Mutating an antibody Fv against a bacterial recombinase protein

The target is a bacterial resolvase/invertase-type recombinase catalytic domain-containing protein.

Target sequence: MNIGYARVSTSGQDLELQRQLLTQSGCARIFEEKISGAKMERPELMRLLDHLRPGDVVVVSRLDRLARSTIDLLSIAEQLNRLGAGLQSLSEPWLSFSEDDRTI

Starting Fv, with VH and VL each numbered sequentially: VH: QVQLQESGPGLVAPSQSLSITCTVSGFSLTRYDVNWVRQPPGKGLEWLGMILYNGQLYYNSALKSRLSISKDNSKSQVFLKMNSLHTDDTARYYCARLKFLAFDYWGQGTTVTVSS VL: DIVLTQSPASLSASVGETVTITCRASGNVRGLLAWYQQKQGKSPQLLVYYADILADGVPSRFSGSGSGTQYSLKINSLQPDDFGSYYCQHLAESPLTFGGGTKLEIK

Structure prediction before any mutation:
Amino acid sequence: MNIGYARVSTSGQDLELQRQLLTQSGCARIFEEKISGAKMERPELMRLLDHLRPGDVVVVSRLDRLARSTIDLLSIAEQLNRLGAGLQSLSEPWLSFSEDDRTI
Amino acid sequence: QVQLQESGPGLVAPSQSLSITCTVSGFSLTRYDVNWVRQPPGKGLEWLGMILYNGQLYYNSALKSRLSISKDNSKSQVFLKMNSLHTDDTARYYCARLKFLAFDYWGQGTTVTVSS
Amino acid sequence: DIVLTQSPASLSASVGETVTITCRASGNVRGLLAWYQQKQGKSPQLLVYYADILADGVPSRFSGSGSGTQYSLKINSLQPDDFGSYYCQHLAESPLTFGGGTKLEIK
């Protein structure tokens, strides 16, 4: 199942664009946040991760929607791997990994 | 373990075509992207193109009209073809695996000399 | 296309010195930048990815930094094995271009 994640810091217009792109890519469900990318806590991202099942693919419009810090990105990627989930970036398709990839 | 190995013709005449095969082992072409990079003697690295795990293709815009990348997942092989060779296409040609955020494994490269 | 400009093009240094190599991008690469080391006659090897993450097995005297359009590779306490060429590469958009390289030579 494709599960989308969208995030903006201040503007709702960018959130609507992300929502449209994620819907067009076939996401069955989209989790959304309006918080600064520098903020450590991400309640909707945490809810998304809690609902993942093996074979799910997390989809973002750009990789920096998911993480801006190195530690944050690696932690999220490792957790996706442990859950048997994949990651897809719509703007950087070559930065994606499948749910079957066991090494990051 | 993860290995990539390039095999090419060595010497090719100008105006002819170049074909190089990248044979991979230790990973599946259905899970990883493969990139082509070349390096002329004494010069830097030039990205040529890539084929994604799902078959999607990207090419260096300056070379796109002359390049073709394909693969055979079942044979663990990726192919590079370049048409209309010039002497400045003389280079060492590498294939490399893209894993998430970087090229983590490279082949040893194969030297192709374009000369009459 | 995003152009990566490395500085310096060549550098002479002694064992034990600290050196810094820079990579400037013509557009924002959002930290999607890798560094490679290439020793004479060998294939490139990954050193750093995502601007500042060391690849497995890379000594901690190497460090990457930067954001936006400005990135650096720092090598503390140079060892004899560190001499060779260094390349940055961005992965922010196609083509995934390399910098022009920096040749690091023993003084």

Every structure and binding effect described here is a computed prediction, and none has been measured.

1. VL Y49I, in the framework, and VL A92Y, in CDR-L3, are together expected to hurt greatly. In the starting design, VL Y49 just grazes target L74, and VL A92 lies at the edge of target E92 and W94. With a ring removed at one site and added at the other, the Fv cannot be placed reliably on the target. Neither mutation can be blamed individually, and the starting design remains the current lead.

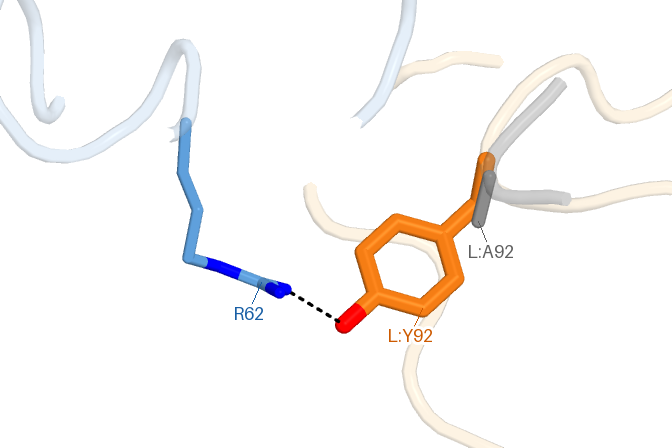
VL A92Y is shown with target R62, with the old side chain in gray, the new one in orange and the target residue in blue. These views use one predicted model apiece and draw its polar contacts as dashes; the discussion ignores those that don't recur across predictions.

2. Pairing VH Y58M in CDR-H2 with VL I53F in CDR-L2 is expected to make little difference. The methionine keeps the tyrosine's contact with target W94 and adds P93, while the phenylalanine keeps target T70 and L74 and adds I71. Elsewhere, VH R31, Y32 and L101 lose contacts with target D100, D101 and L95, respectively. Gains and losses may cancel, and neither mutation is kept.

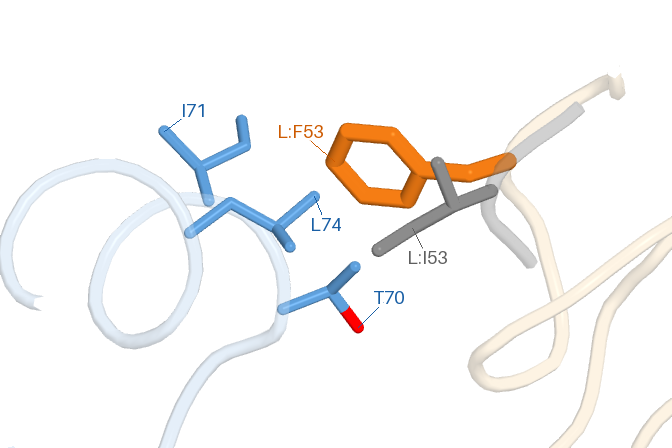
VL I53F is shown with target T70, I71 and L74.

3. With VL A92L alone, the Fv is expected to be a much weaker binder. Alanine only brushes target E92 and W94, yet its replacement leaves no dependable model of the complex. A branched, hydrophobic side chain may fit poorly beside the target's glutamate, although there are no new contacts from which to judge. The current lead stands.

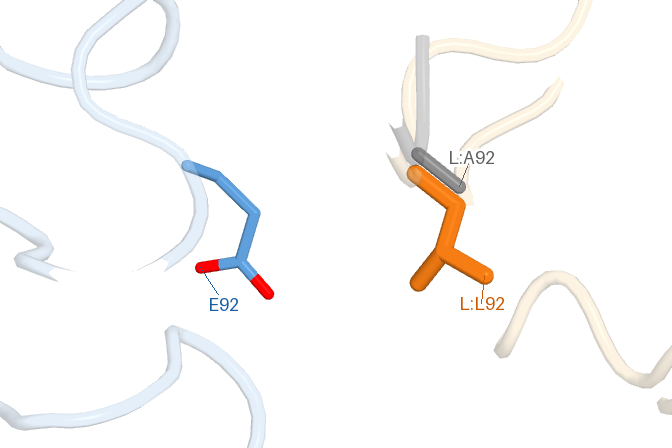
VL A92L is shown with target E92.

4. VH Y53R in CDR-H2 and VL L32V in CDR-L1 are jointly expected to help. The tyrosine has no consistent partner, whereas the long, flexible arginine just reaches target S96, F97 and S98. Valine, though shorter than leucine, still rests against target L95. VH R31 gains a salt bridge to target D100, and VH F100 now meets target S96, while VH L101 and VL L91 loosen from target L95 and VL R30 from target R62. The benefit cannot be divided between the mutations, and both enter the current lead.

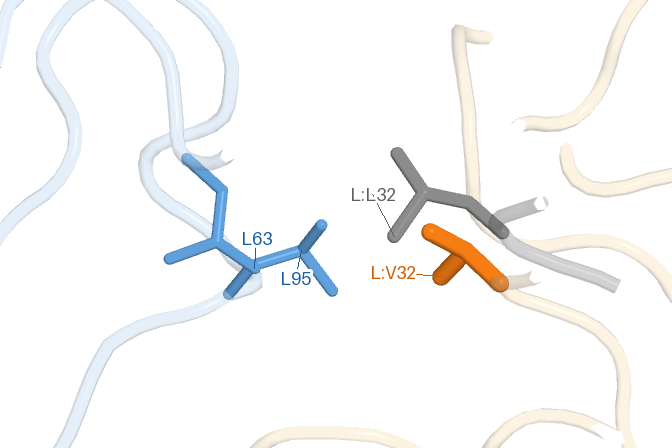
VL L32V is shown with target L63 and L95.

5. The variant carrying VL I53T is expected to be a stronger binder. Threonine lies against target L74 as isoleucine does, and nearby VL Y50 now contacts that helical residue too. Threonine preserves the branched shape while being smaller and more polar, which may let the neighboring tyrosine settle closer to the helix. This variant becomes the current lead.

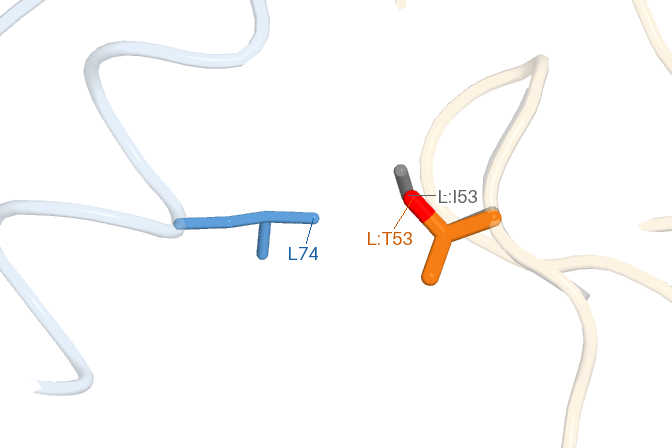
VL I53T is shown with target L74.

6. This round combines VH M50W and VH Y58L, both in CDR-H2, and is expected to hurt severely. The original methionine and tyrosine both press against target W94, and the variant has no trustworthy bound arrangement. Enlarging one wall of the pocket while shrinking another plausibly spoils its fit around the target's tryptophan, though either change could be responsible. Both are discarded.

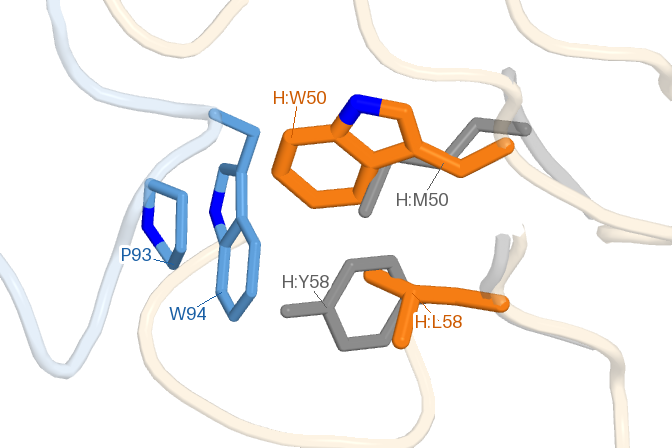
VH Y58L and VH M50W are shown with target P93 and W94, with the variant laid onto the earlier design's pose.

7. An Fv with VH L52Y in CDR-H2 and VH K99Y in CDR-H3 is expected to be a far weaker binder. VH Y52 retains the leucine's contacts with target P93 and W94 and adds a hydrogen bond to the P93 backbone. VH Y99 meets target F97, whereas the lysine lies along target T103. Losing a flexible, positive side chain near an acidic loop may be costly, but the contacts do not clearly explain so large a decline. The current lead is unchanged.

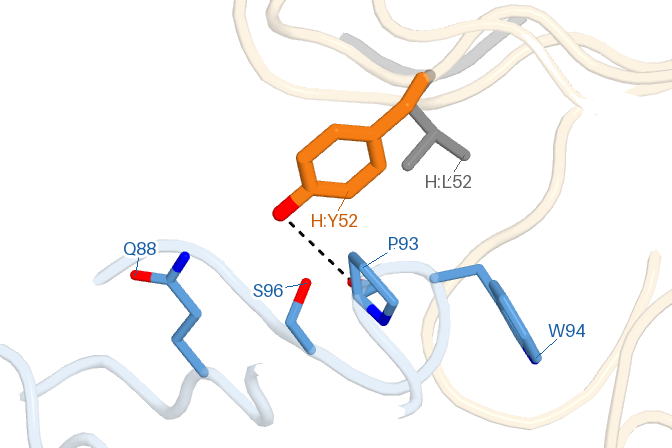
VH L52Y is shown with target Q88, P93, W94 and S96.

8. VH F100H in CDR-H3, made together with VL T53F, is expected to hurt badly. In the current lead, VH F100 sits among target A77, L87, L95, S96, F97 and I104, and VL T53 touches target L74. The variant's position on the target is uncertain. A smaller, polar histidine probably suits this largely hydrophobic pocket poorly, but this round does not separate its effect from that of the VL mutation. Neither is retained.

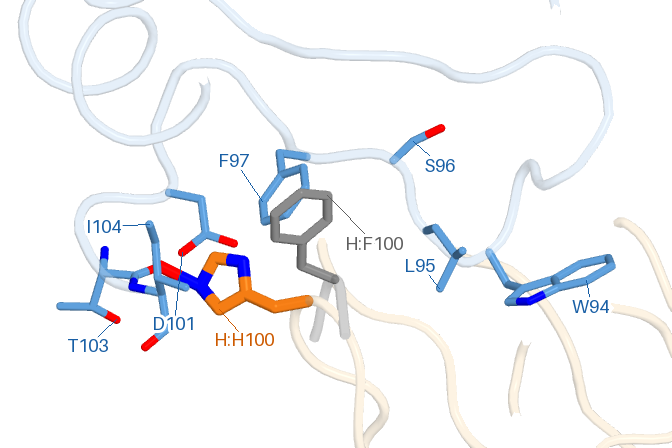
VH F100H is shown with target residues including L95, S96, F97 and I104.

9. On its own, VL T53F is expected to give a weaker binder. Phenylalanine spreads across target T70, I71 and L74, where threonine meets only L74, and VH R53 gains a hydrogen bond to the backbone of target S96. These added contacts do not account for the decline, though the ring may be awkward to accommodate against the helix. The larger loss in round 8 suggests that VH F100H carries a cost of its own. Threonine stays.

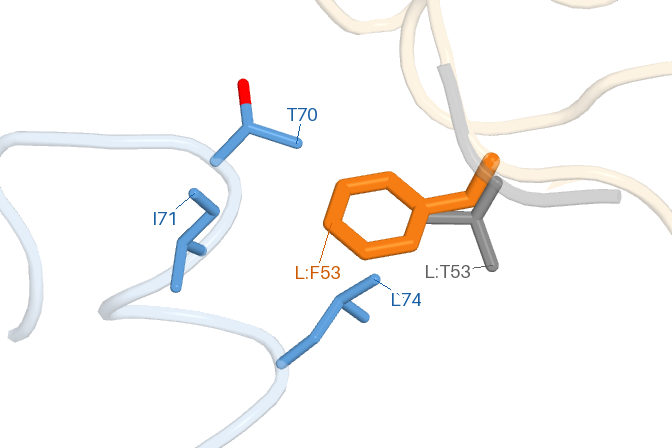
VL T53F is shown with target T70, I71 and L74.

10. In CDR-H1, VH R31Y is expected neither to help nor to hurt. Arginine forms a salt bridge with target D100, while tyrosine lies against the same aspartate and hydrogen-bonds to it. The apparently even trade suggests that a positive charge is dispensable here. The current lead is retained.

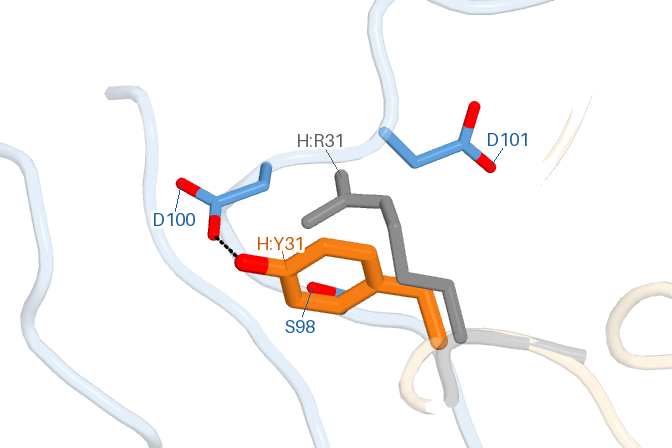
VH R31Y is shown with target S98, D100 and D101.

11. Combining VH L101I in CDR-H3 with VL L96W in CDR-L3 is expected to produce a much weaker binder. VH L101 only skims target L74 and L95, while VL L96 sits against target W94. No reliable complex emerges for the variant. The bulky new tryptophan may crowd target W94, or isoleucine's branching near the backbone may disturb CDR-H3. Both leucines stay.

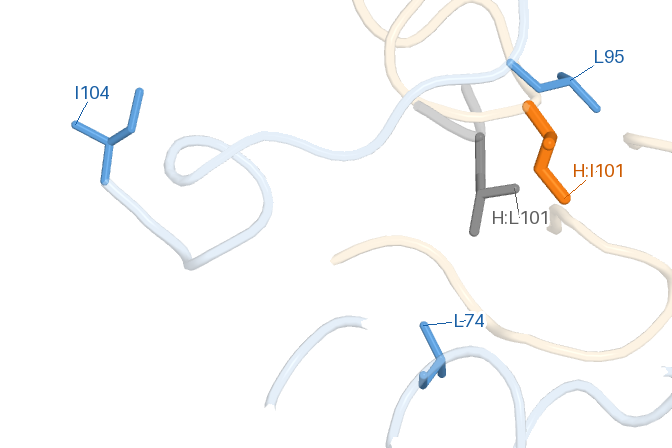
VH L101I is shown with target L74, L95 and I104.

12. VH R31I is expected to help. The salt bridge to target D100 gives way to close contact with both D100 and D101. In addition, VH Y32 gains a hydrogen bond to target T103, and VH R53 settles against target S98. A nonpolar residue is an unusual partner for aspartates, but exposed salt bridges often contribute little, and a compact side chain may let this loop sit better against the Fv. The mutation joins the current lead.

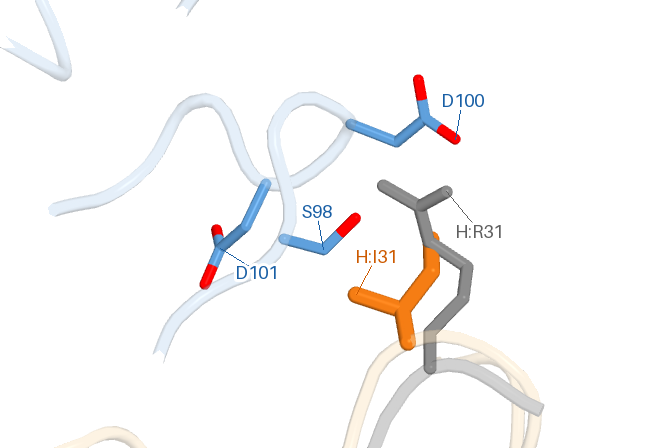
VH R31I is shown with target S98, D100 and D101.

13. The reversion VH I31R, paired with VL S94N in CDR-L3, is expected to hurt. Arginine recovers its salt bridge to target D100 in place of isoleucine's fit against D100 and D101, and asparagine makes less contact with target W94 than serine does. VH Y32 loses its hydrogen bond to target T103, and VH R53 loses its hold on target S96 and S98. New contacts from VH K99 to the target R102 backbone and from VL Y49 to target I104 apparently fail to compensate. The result agrees with round 12, although VL S94N may share the blame, and the pair is dropped.

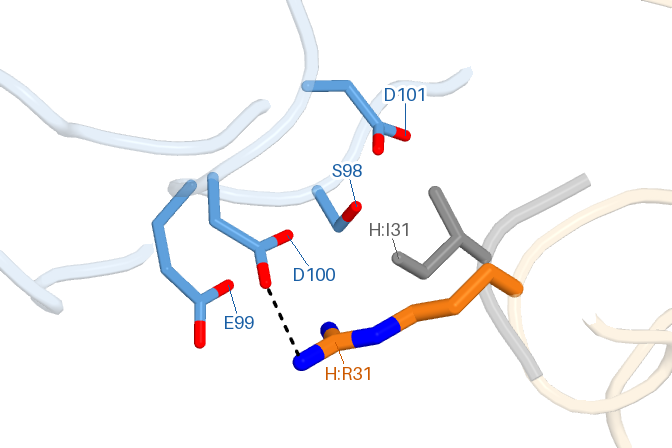
VH I31R is shown with target S98, E99, D100 and D101.

14. With VL L91P in CDR-L3, the design is expected to be a far weaker binder. The backbone hydrogen bond to target W94 survives, but VH I31 loses contact with target D101, and the hydrogen bonds from VH Y32 and R53 to target T103 and S96 disappear. Meanwhile, VH F100 picks up target I104, and VL R30 picks up target D64. Proline restricts the backbone, so it may reshape the loop and shift the whole Fv. Leucine is kept.

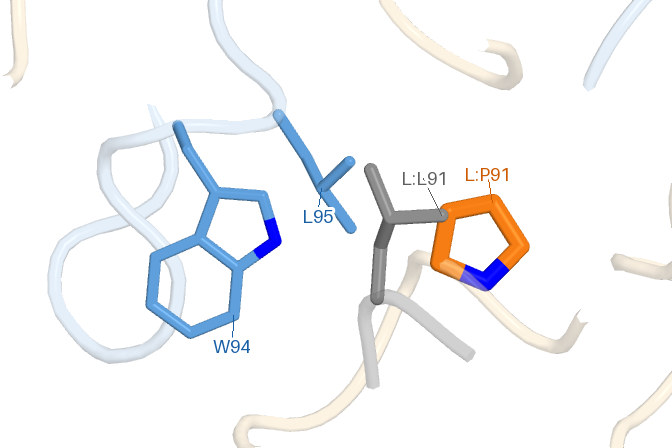
VL L91P is shown with target W94 and L95.

15. VL A92K is expected to leave binding about the same. Where alanine scarcely reaches target E92 and W94, lysine forms a salt bridge with E92. However, VL R30 loses its own bridge to that glutamate, so one partner seems simply to replace another, and VH R53 loses its hydrogen bond to target S96. Compared with leucine in round 3, lysine suggests that a longer side chain is tolerated if it is flexible and suitably charged. The current lead keeps alanine.

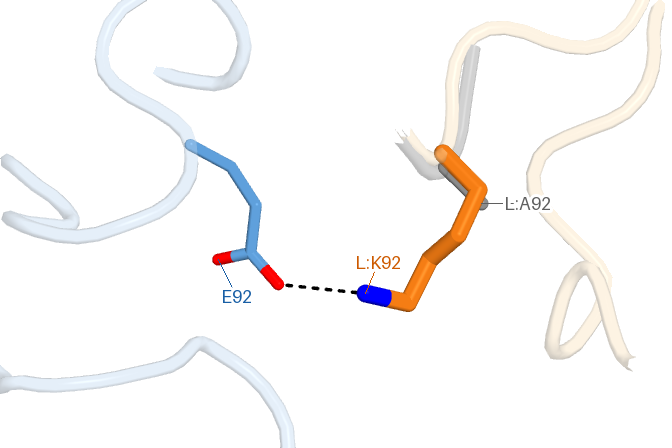
VL A92K is shown with target E92.

16. Little change is expected from VH Q56R in CDR-H2. Glutamine and arginine both make only glancing contact with target P93. The added charge finds no partner, probably because this position lies at the rim of the interface. The mutation is not carried forward.

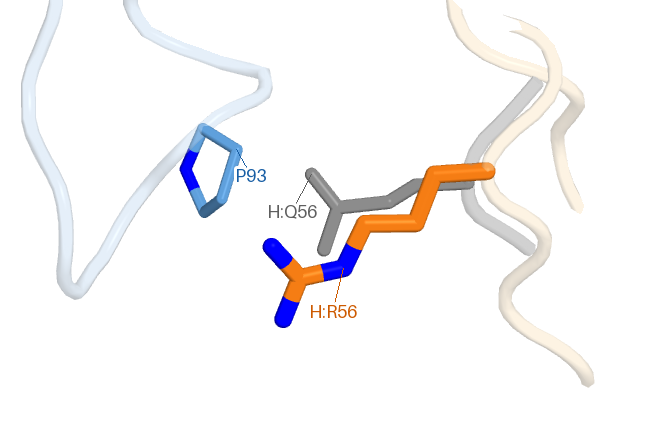
VH Q56R is shown with target P93.

17. The VH R53K variant is expected to be neither a stronger nor a weaker binder. Lysine preserves the hydrogen bond to target S96 but gives up arginine's contact with target S98. Either long, positive hydrogen-bond donor appears adequate, and arginine remains in the current lead.

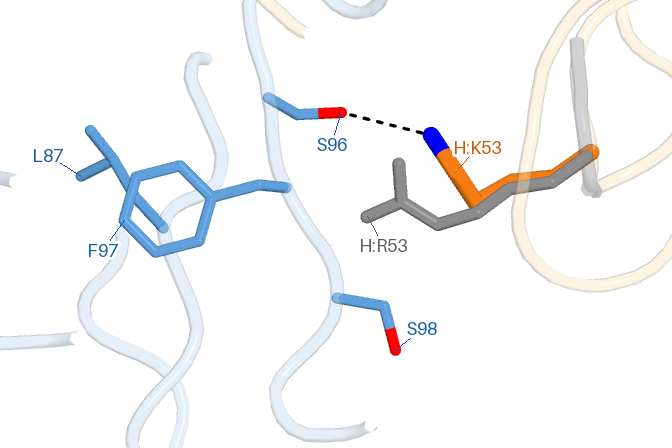
VH R53K is shown with target L87, S96, F97 and S98.

18. VH L52I is expected to have no appreciable effect. Isoleucine covers target P93 and W94 as leucine does, although VH I31 loses contact with target D101 and VH R53 loses its hydrogen bond to target S96. The two isomers seem to offer a similar hydrophobic surface, and the current lead stands.

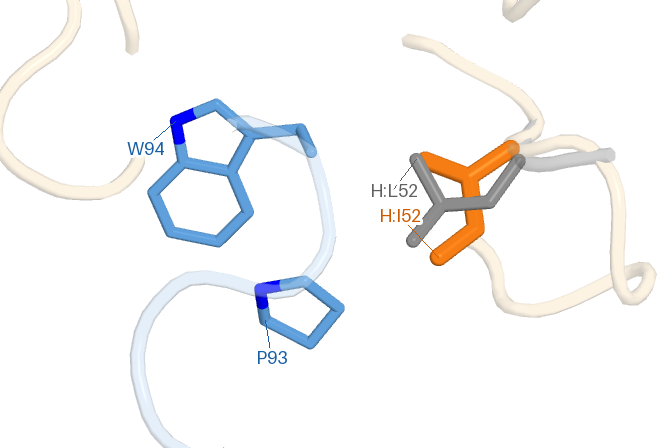
VH L52I is shown with target P93 and W94.

The best design overall comes from round 12 and carries VH R31I, VH Y53R, VL L32V and VL I53T. It is expected to be a much stronger binder than the starting Fv, and its interface is predicted with confidence.

Final sequence: VH: QVQLQESGPGLVAPSQSLSITCTVSGFSLTIYDVNWVRQPPGKGLEWLGMILRNGQLYYNSALKSRLSISKDNSKSQVFLKMNSLHTDDTARYYCARLKFLAFDYWGQGTTVTVSS VL: DIVLTQSPASLSASVGETVTITCRASGNVRGVLAWYQQKQGKSPQLLVYYADTLADGVPSRFSGSGSGTQYSLKINSLQPDDFGSYYCQHLAESPLTFGGGTKLEIK

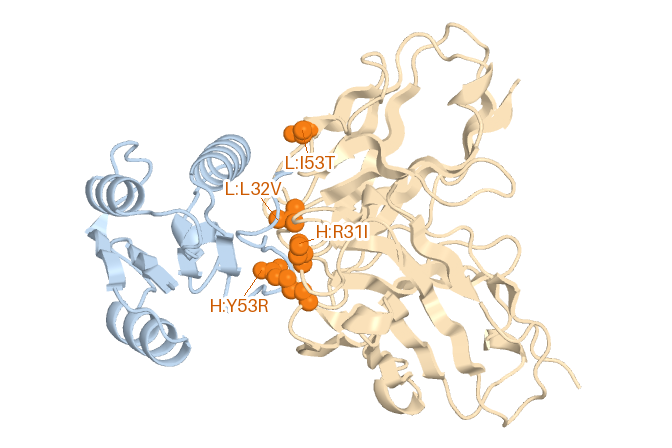
The final complex is shown with the target in pale blue, the Fv in pale orange and the side chains that differ from the start as orange spheres.

Against this target, the predictions favor a closely fitted hydrophobic center. Target W94 is surrounded by VH M50, L52, Y58 and L98 and by VL S94 and L96, with a backbone hydrogen bond from VL L91. Medium-sized nonpolar side chains make up most of this pocket. Alongside it, VH F100 supplies a nonpolar aromatic ring to the patch formed by target L73, A77, L87, L95 and F97, while the small VL V32 suffices to cover target L95.

Around that center, the predictions favor compact side chains and well-placed polar groups. Threonine at VL 53, beside the ring of VL Y50, suits the target helix bearing L74. Isoleucine at VH 31 is preferred to arginine or tyrosine against target D100 and D101. VH Y32 and K99 provide hydrogen bonds to the same loop, and a long donor at VH 53, either arginine or lysine, reaches target S96. VL R30 already pairs with target E92, and extra positive charge at VL 92 or VH 56 brings no expected gain.

The predictions argue against proline at VL 91, leucine at VL 92 and phenylalanine in place of VL T53. They also discourage larger aromatics around target W94 and replacement of VH K99 or F100, although that evidence comes only from paired mutations. Added contacts or salt bridges alone do not ensure stronger predicted binding, so each side chain is best judged by how the rest of the interface fits around it.